Sequential changes to a minibinder against a DUF5615 domain-containing protein

The target was a DUF5615 domain-containing protein from Chloroflexota.

Target sequence: MQGTTSGERSIRLYVDTDITPKLARILRSRGYDVVSAHEIGLAEVTDEGHMTFAAAKRRALLSCNARDFTPIFEDYWFAGRDHSGVIVSAQLELGEMLRRVMAFLDNVTADEMRNNWKNLAEFAERSQS

Starting binder sequence: MSRYFGVVSEEAQRRIYEAGLRFLEERGVGEDPEEQRRAFRALRRYLREHFELDNDDPDEADWWYMEFAVQIMNEVLR

Predicted complex (target, then binder):
Amino acid sequence: MQGTTSGERSIRLYVDTDITPKLARILRSRGYDVVSAHEIGLAEVTDEGHMTFAAAKRRALLSCNARDFTPIFEDYWFAGRDHSGVIVSAQLELGEMLRRVMAFLDNVTADEMRNNWKNLAEFAERSQS
Amino acid sequence: MSRYFGVVSEEAQRRIYEAGLRFLEERGVGEDPEEQRRAFRALRRYLREHFELDNDDPDEADWWYMEFAVQIMNEVLR
Repeated sequence: MQGTTSGERSIRLYVDTDITPKLARILRSRGYDVVSAHEIGLAEVTDEGHMTFAAAKRRALLSCNARDFTPIFEDYWFAGRDHSGVIVSAQLELGEMLRRVMAFLDNVTADEMRNNWKNLAEFAERSQS
Repeated sequence: MSRYFGVVSEEAQRRIYEAGLRFLEERGVGEDPEEQRRAFRALRRYLREHFELDNDDPDEADWWYMEFAVQIMNEVLR
């Protein structure tokens, strides 16, 4: 941990339409910078649209639809288009997803996530309160 | 930072990482983006064919191969 710039090192999250907007609301109440596609009127955009918006806003994309984002991620990477990362997850009950996302956001920096692909299951353990 | 990779033990992770690095070294990875894309896809296929992950969901296995391949390629391209 570098300890000099907290805002730019923290992941800013964009939550895909396949995830309840309650997740974003709870995360914001706990101090995380999170928006949901549902909350900002983007529920009807394509997966490419979600990726484009998230990248433009420097937000990591969280989705349960990893299969559809695989080719999009490849196209970004090898076309030289920057993005702030794709976080994939299985379908989870809200409480478990909240726990994993909080652990993820607490332990993964925005720099580490840039142009990256990570599985939310990295934080599947329930050792955190 | 403590991370848990679920169905992939730490030993399996090390074996996957080491094998992937050797695969890319033997193949060679240039600076041409199209060569890098081909190497990335070849690496993912290689990992999929040589390392079976014990998953309930075959799609989740592909997500882990993707994550490992990204990590390995970033190390090589760094």

All structures were modelled rather than measured, so every effect on binding is a prediction.

Round 1. Ser2→Ala in the binder's N-terminal loop and Trp64→Ile in helix 3 raised predicted affinity, and this variant became the parent. Position 2 made no steady contact in either form. Trp64 had rested against target Asn119, Ala121 and Glu122, whereas isoleucine only grazed the first two, and binder Val70 lost target Asn116. These reduced contacts did not explain the gain.

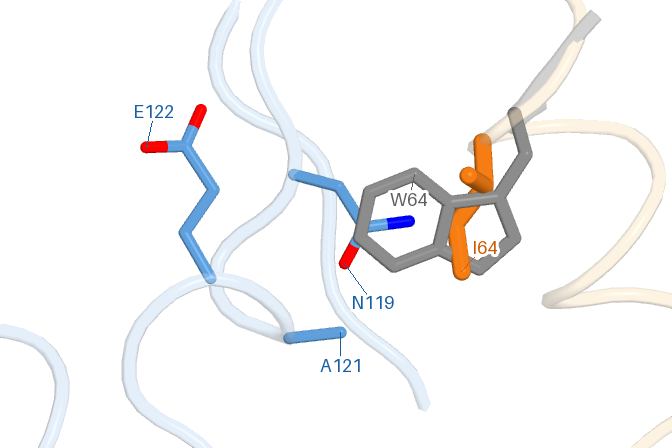
Trp64→Ile, with the old side chain in gray, the new one in orange, and target Asn119, Ala121 and Glu122 in blue. Only one of the repeated predictions is pictured each time, with dashes for its possible hydrogen bonds; the description keeps to bonds found in a majority of the models.

Round 2. With Tyr4→His in the loop and Phe40→Met in helix 2, predicted affinity fell sharply. In the parent, Tyr4 lay against target Ala121 and Glu122, and Phe40 against target Glu74, Trp77 and Phe78. The variant could not be placed reliably, and losing either ring may have been responsible.

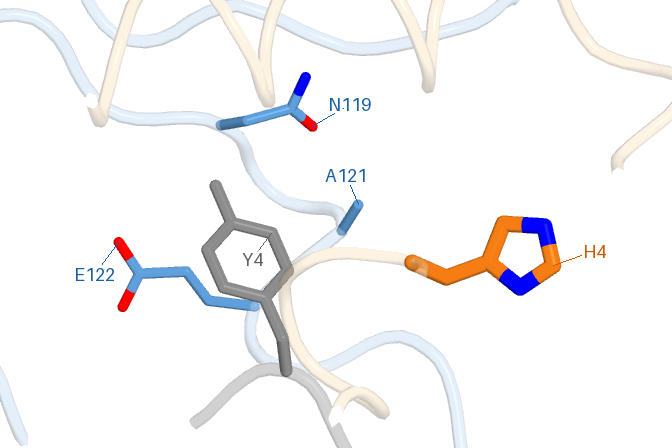
Tyr4→His near target Asn119, Ala121 and Glu122, with the variant superimposed on the parent's pose.

Round 3. Arg37→Val, in helix 2, ranked far worse. Arginine had formed salt bridges with target Glu74 and Asp75 and packed against Glu74 and Phe78. Valine kept only Phe78, while binder Phe40 lost target Phe78 and binder Val70 lost target Trp77. A short, β-branched side chain probably could not span this patch.

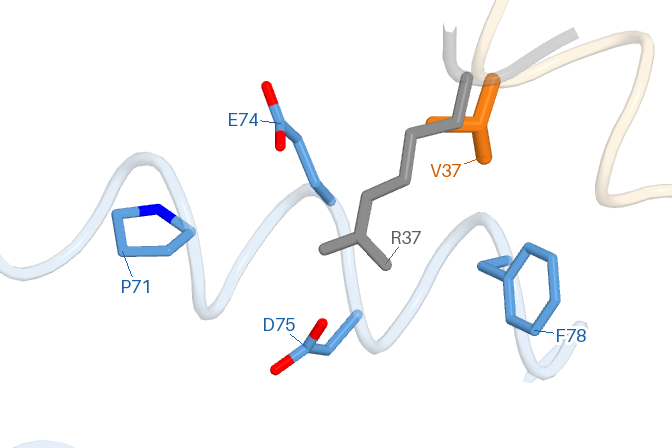
Arg37→Val beside target Pro71, Glu74, Asp75 and Phe78.

Round 4. Gly6→Asn in the loop, together with Met66→Ala in helix 3, was predicted to weaken binding greatly. No reliable pose emerged. Gly6 had merely brushed target Glu125 and Ser127, but Met66 had covered target Thr70, Phe73 and Trp117. Loss of that hydrophobic packing was a plausible cause, although it was not isolated.

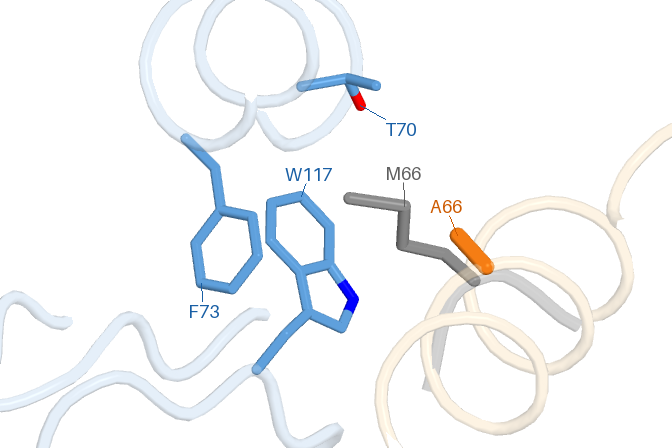
Met66→Ala near target Thr70, Phe73 and Trp117, with the variant superimposed on the parent's pose.

Round 5. Met66→Gln alone lowered predicted affinity. Glutamine retained target Trp117 but lost Thr70 and Phe73, and binder Trp63 exchanged target Ser89 and Ala90 for Arg67. Because glutamine is about as long as methionine, the result suggested that this largely aromatic site preferred a nonpolar side chain.

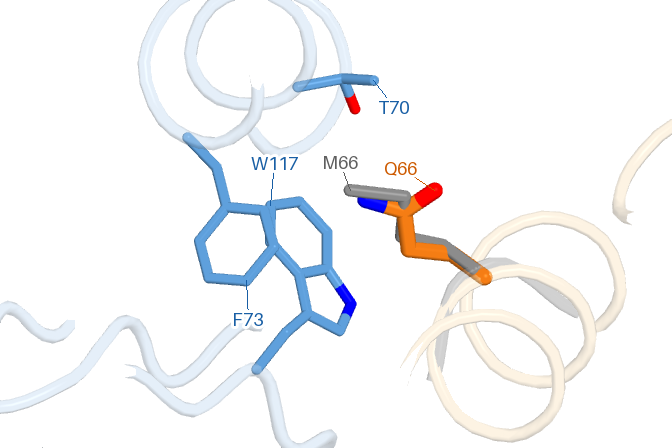
Met66→Gln beside target Thr70, Phe73 and Trp117.

Round 6. The predicted effect of Glu67→Tyr and Val70→Leu, both in helix 3, was strongly negative. Glu67 had packed against target Trp117 and Lys118, with a salt bridge to Lys118 and a hydrogen bond to the Asn119 backbone. Val70 had sat against target Phe73 and Trp77. Lost charge or added bulk could have been responsible, but the variant's pose was too uncertain to tell.

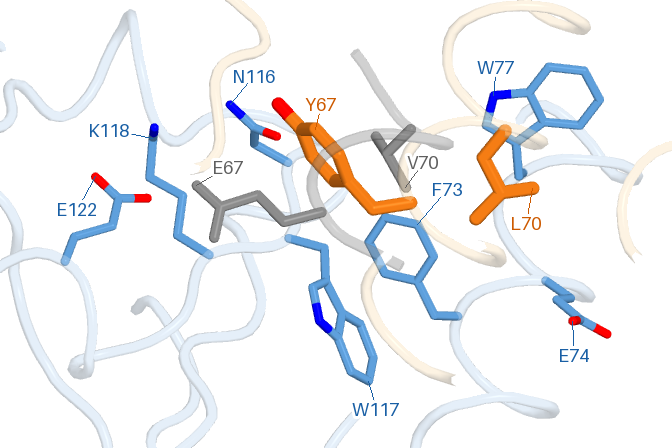
Glu67→Tyr and Val70→Leu among target residues including Phe73, Trp77, Trp117 and Lys118.

Round 7. Tyr4→Arg with Ile64→Glu ranked worse. Arg4 gained a salt bridge to target Glu122 but lost Ala121, and Glu64 made no steady contact. The pose shifted: binder Phe40 left target Trp77, and binder Trp63 traded target Ser89 and Ala90 for Trp117. The new ion pair apparently did not offset the disturbed packing.

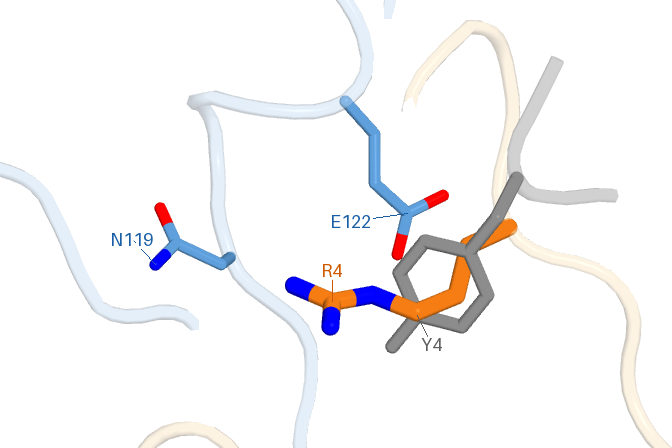
Tyr4→Arg near target Asn119 and Glu122, with the parent superimposed on the new pose.

Round 8. Trp63→His, in helix 3, left predicted affinity about the same. Histidine preserved the packing against target Ala66 and Val88 and the backbone hydrogen bond to Trp117, but no longer reached Ser89 or Ala90. The larger ring's extra contacts thus seemed to contribute little.

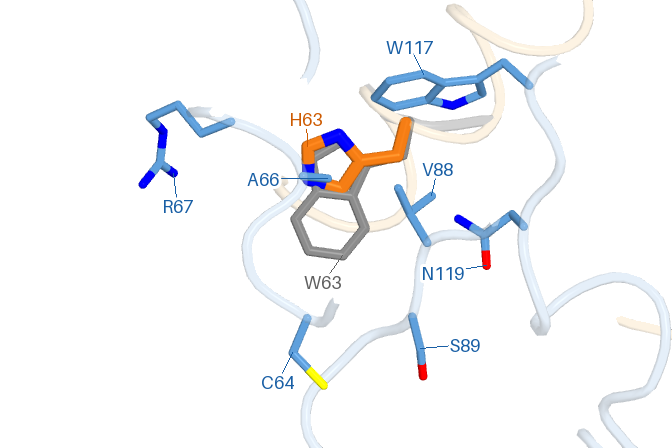
Trp63→His among target residues including Ala66, Val88, Ser89 and Trp117.

Round 9. Predicted affinity was much lower with Arg37→Tyr. The variant had no dependable pose. Tyrosine cannot reproduce arginine's salt bridges to target Glu74 and Asp75, and its rigid ring may have fitted poorly where a flexible chain had lain along Phe78.

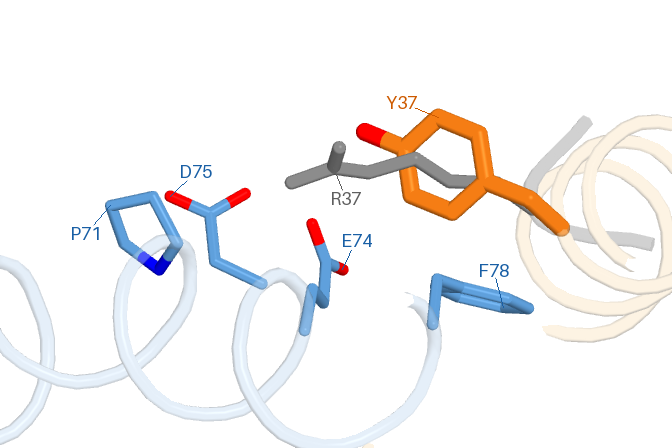
Arg37→Tyr with target Pro71, Glu74, Asp75 and Phe78.

Round 10. Trp63→Arg was predicted to strengthen binding and was carried forward. Arginine kept the packing against target Ala66, Val88, Ser89 and Ala90, though the backbone hydrogen bond to Trp117 disappeared. Binder Glu60 gained a hydrogen bond to target Asn119. The flexible chain may have covered the same surface while letting this neighbor engage.

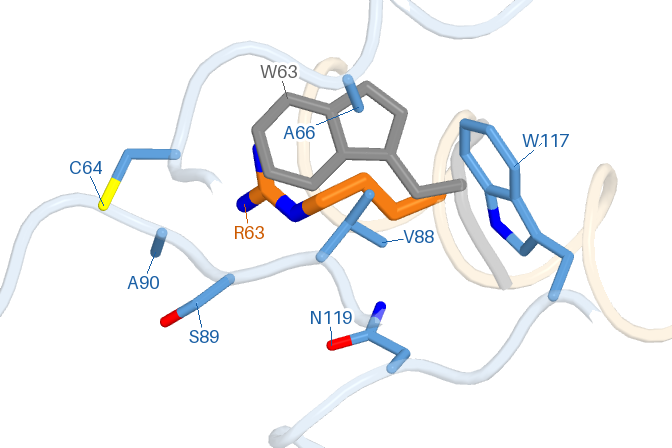
Trp63→Arg among target residues including Ala66, Val88, Ser89, Ala90 and Asn119.

Round 11. Phe5→Gly in the loop, combined with Arg37→Leu, ranked worse than the new parent. Position 5 only skimmed the target's C-terminal segment before and after. Leucine still lay against target Glu74 and Phe78, but lost the salt bridge and packing with Asp75 and a hydrogen bond to the Glu74 backbone. Those losses may have contributed, though the pairing left the cause open.

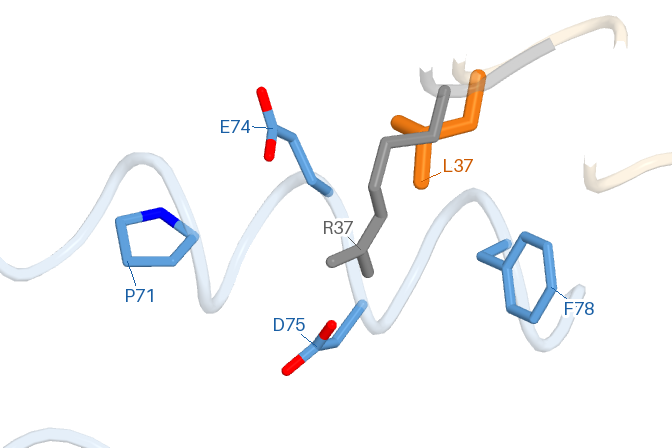
Arg37→Leu beside target Pro71, Glu74, Asp75 and Phe78.

Round 12. Phe5→Ser and Arg63→Gly had a roughly neutral predicted effect. Position 5 remained marginal. Gly63 gave up arginine's packing but made a backbone hydrogen bond to target Trp117, and binder Glu60 lost its bond to target Asn119. Binder Asp59 possibly compensated by settling against target Ala66 and hydrogen bonding to the backbones of Ala66 and Arg67.

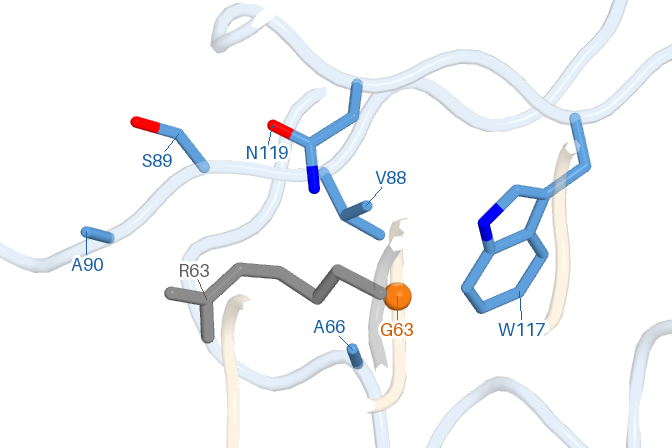
Arg63→Gly among target residues including Ala66, Val88, Trp117 and Asn119.

Round 13. With Tyr4→Phe and Phe5→Gly, predicted affinity rose, and both changes entered the parent. Phe4 packed against target Asn119, Ala121 and Glu122 as tyrosine had, and position 5 still made only glancing contacts. Binder Arg3 gained a salt bridge to target Glu122, while binder Glu67 lost its packing with target Trp117. A more flexible loop may have helped Arg3 reach its partner, but neither change could be credited alone.

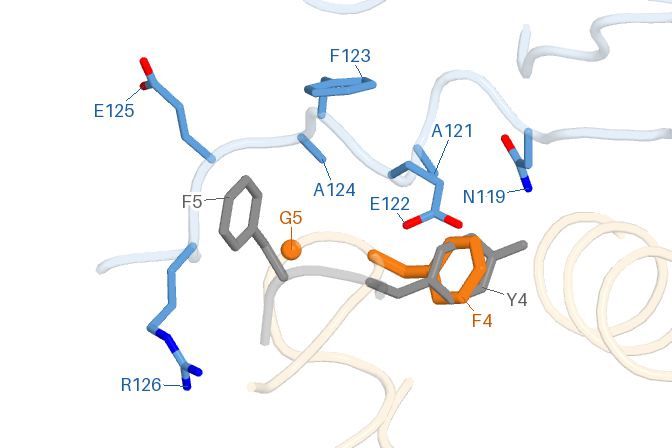
Tyr4→Phe and Phe5→Gly alongside target Asn119 and Ala121 through Arg126.

Round 14. The reversions Phe4→Tyr and Arg63→Trp ranked far worse. Tyr4 gained a backbone-to-backbone hydrogen bond with target Glu122 but lost Asn119, and Trp63 now reached only target Ala66. Binder Glu60 lost its bond to target Asn119, and binder Arg41 stopped packing against target Glu74. Tryptophan had covered more surface in an earlier parent, so its fit appeared to depend on context.

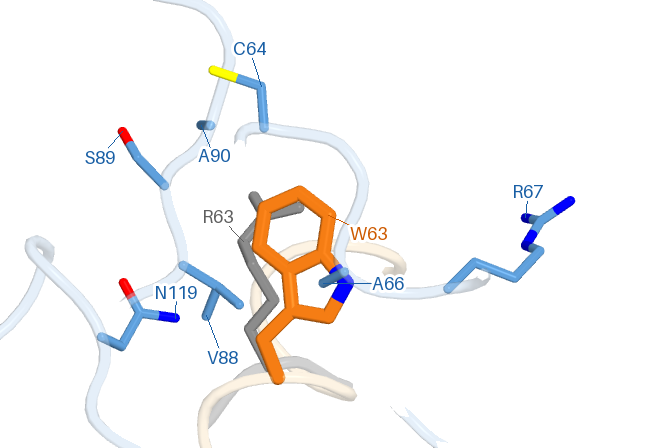
Arg63→Trp among target residues including Ala66, Val88, Ser89 and Ala90.

Round 15. Phe4→Val and Ile64→Ser were predicted to weaken binding. Serine turned a faint contact with target Asn119 into a hydrogen bond, but Val4 had no steady partner, and binder Pro33 lost target Phe78. Losing the ring's packing probably outweighed the new bond.

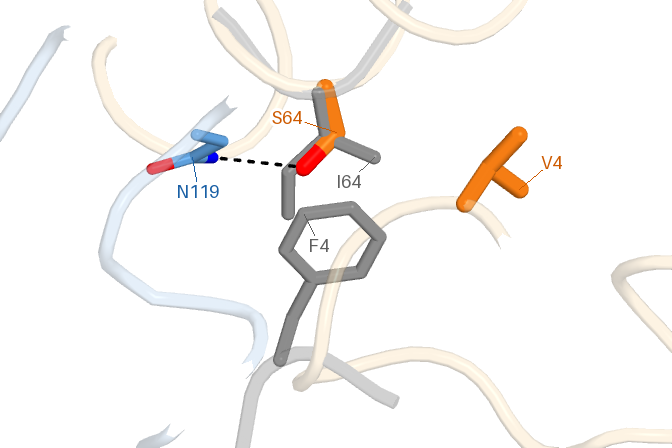
Phe4→Val and Ile64→Ser near target Asn119, with the parent superimposed on the new pose.

Round 16. Predicted affinity fell steeply with Phe4→Pro alone. Proline abandoned target Asn119, Ala121 and Glu122 and only grazed Arg126. Binder Glu67 lost its salt bridge to target Lys118, although binder Val70 gained target Trp117. Both the missing aromatic ring and proline's constraint on the loop may have mattered.

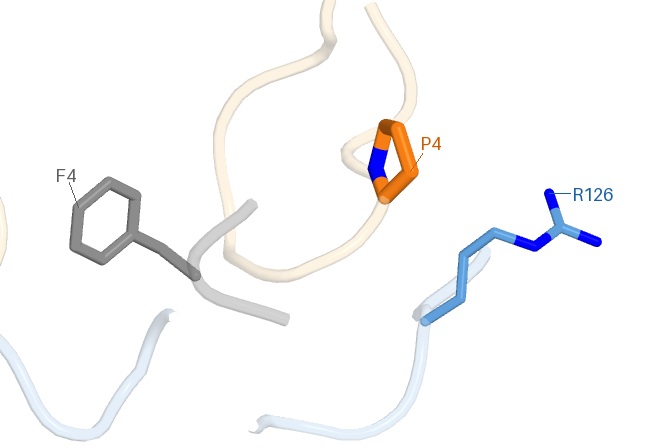
Phe4→Pro near target Arg126, with the parent superimposed on the new pose.

Round 17. Arg37→Leu, paired with Asn74→Lys in helix 3, ranked about level with the parent. Leucine kept the packing against target Glu74 and Phe78 without the salt bridges. Binder Lys74 lay against target Trp77, as asparagine had, and added a hydrogen bond to the target Asn115 backbone. Either that bond compensated or the salt bridges mattered little here.

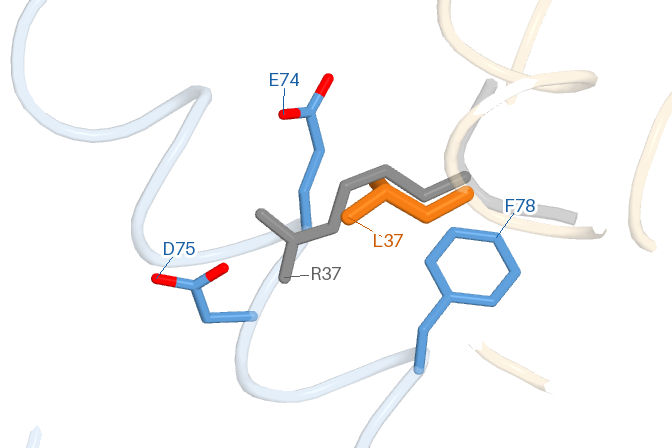
Arg37→Leu beside target Glu74, Asp75 and Phe78.

Round 18. Arg37→Leu with Glu67→Gln gave a much lower predicted affinity. Leucine made the same contacts as in round 17. Gln67 kept the bond to the target Asn119 backbone, gained Trp117 and replaced a like-charge approach to Glu122 with a hydrogen bond, but lost the Lys118 salt bridge. Binder Phe4 lost target Asn119, binder Val70 gained target Trp117, and binder Leu77 replaced Asn74 against target Trp77. Comparison with round 17 implicated the charge at position 67 without isolating it.

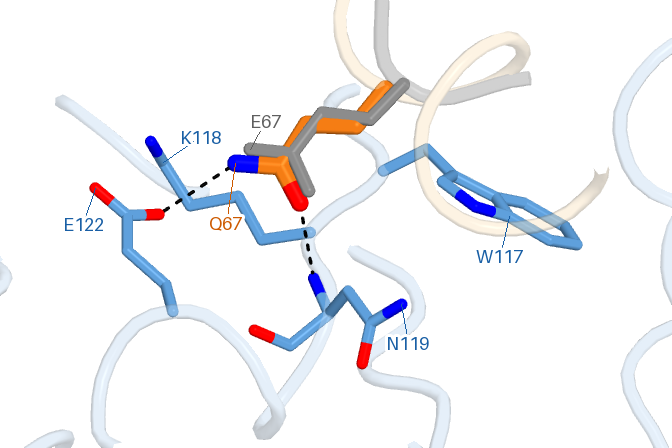
Glu67→Gln beside target Trp117, Lys118, Asn119 and Glu122.

The best design came from round 13 and ranked far better than the start. It carried Ser2→Ala, Tyr4→Phe, Phe5→Gly, Trp63→Arg and Trp64→Ile, and its interface was predicted with confidence.

Final binder sequence: MARFGGVVSEEAQRRIYEAGLRFLEERGVGEDPEEQRRAFRALRRYLREHFELDNDDPDEADRIYMEFAVQIMNEVLR

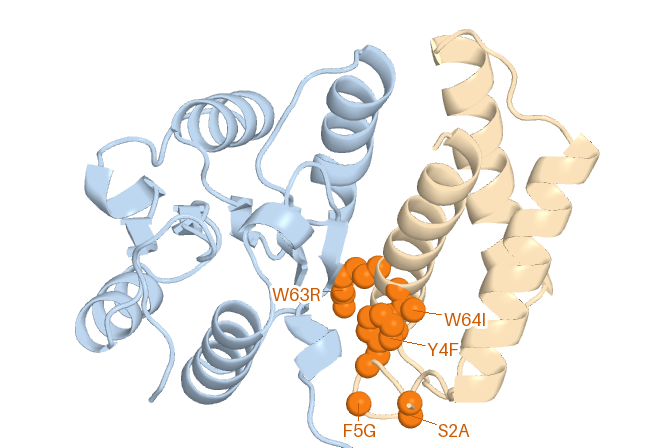
The final complex, with the target in pale blue, the binder in pale orange and side chains that differ from the start as orange spheres.

Overall, the predictions favored a binder that covered target Phe73, Trp77, Phe78 and Trp117 with the nonpolar side chains of Phe40, Met66, Val70 and Met73, although only Met66 was changed alone. They also favored an aromatic ring at binder position 4, best seen as phenylalanine followed by glycine, against target Asn119, Ala121 and Glu122. Around this packing, the preferred binder residues were an acid at 67 facing target Lys118 and a long, flexible chain at 37, preferably arginine, spanning target Glu74, Asp75 and Phe78. Binder position 63 was more tolerant, with arginine ranking above tryptophan, and position 64 did not need a large ring.

The predictions disfavored proline at binder position 4, valine or tyrosine at 37, and glutamine at 66. Paired changes also argued, less directly, against shrinking residue 4 or 66 and against removing the charge at 67.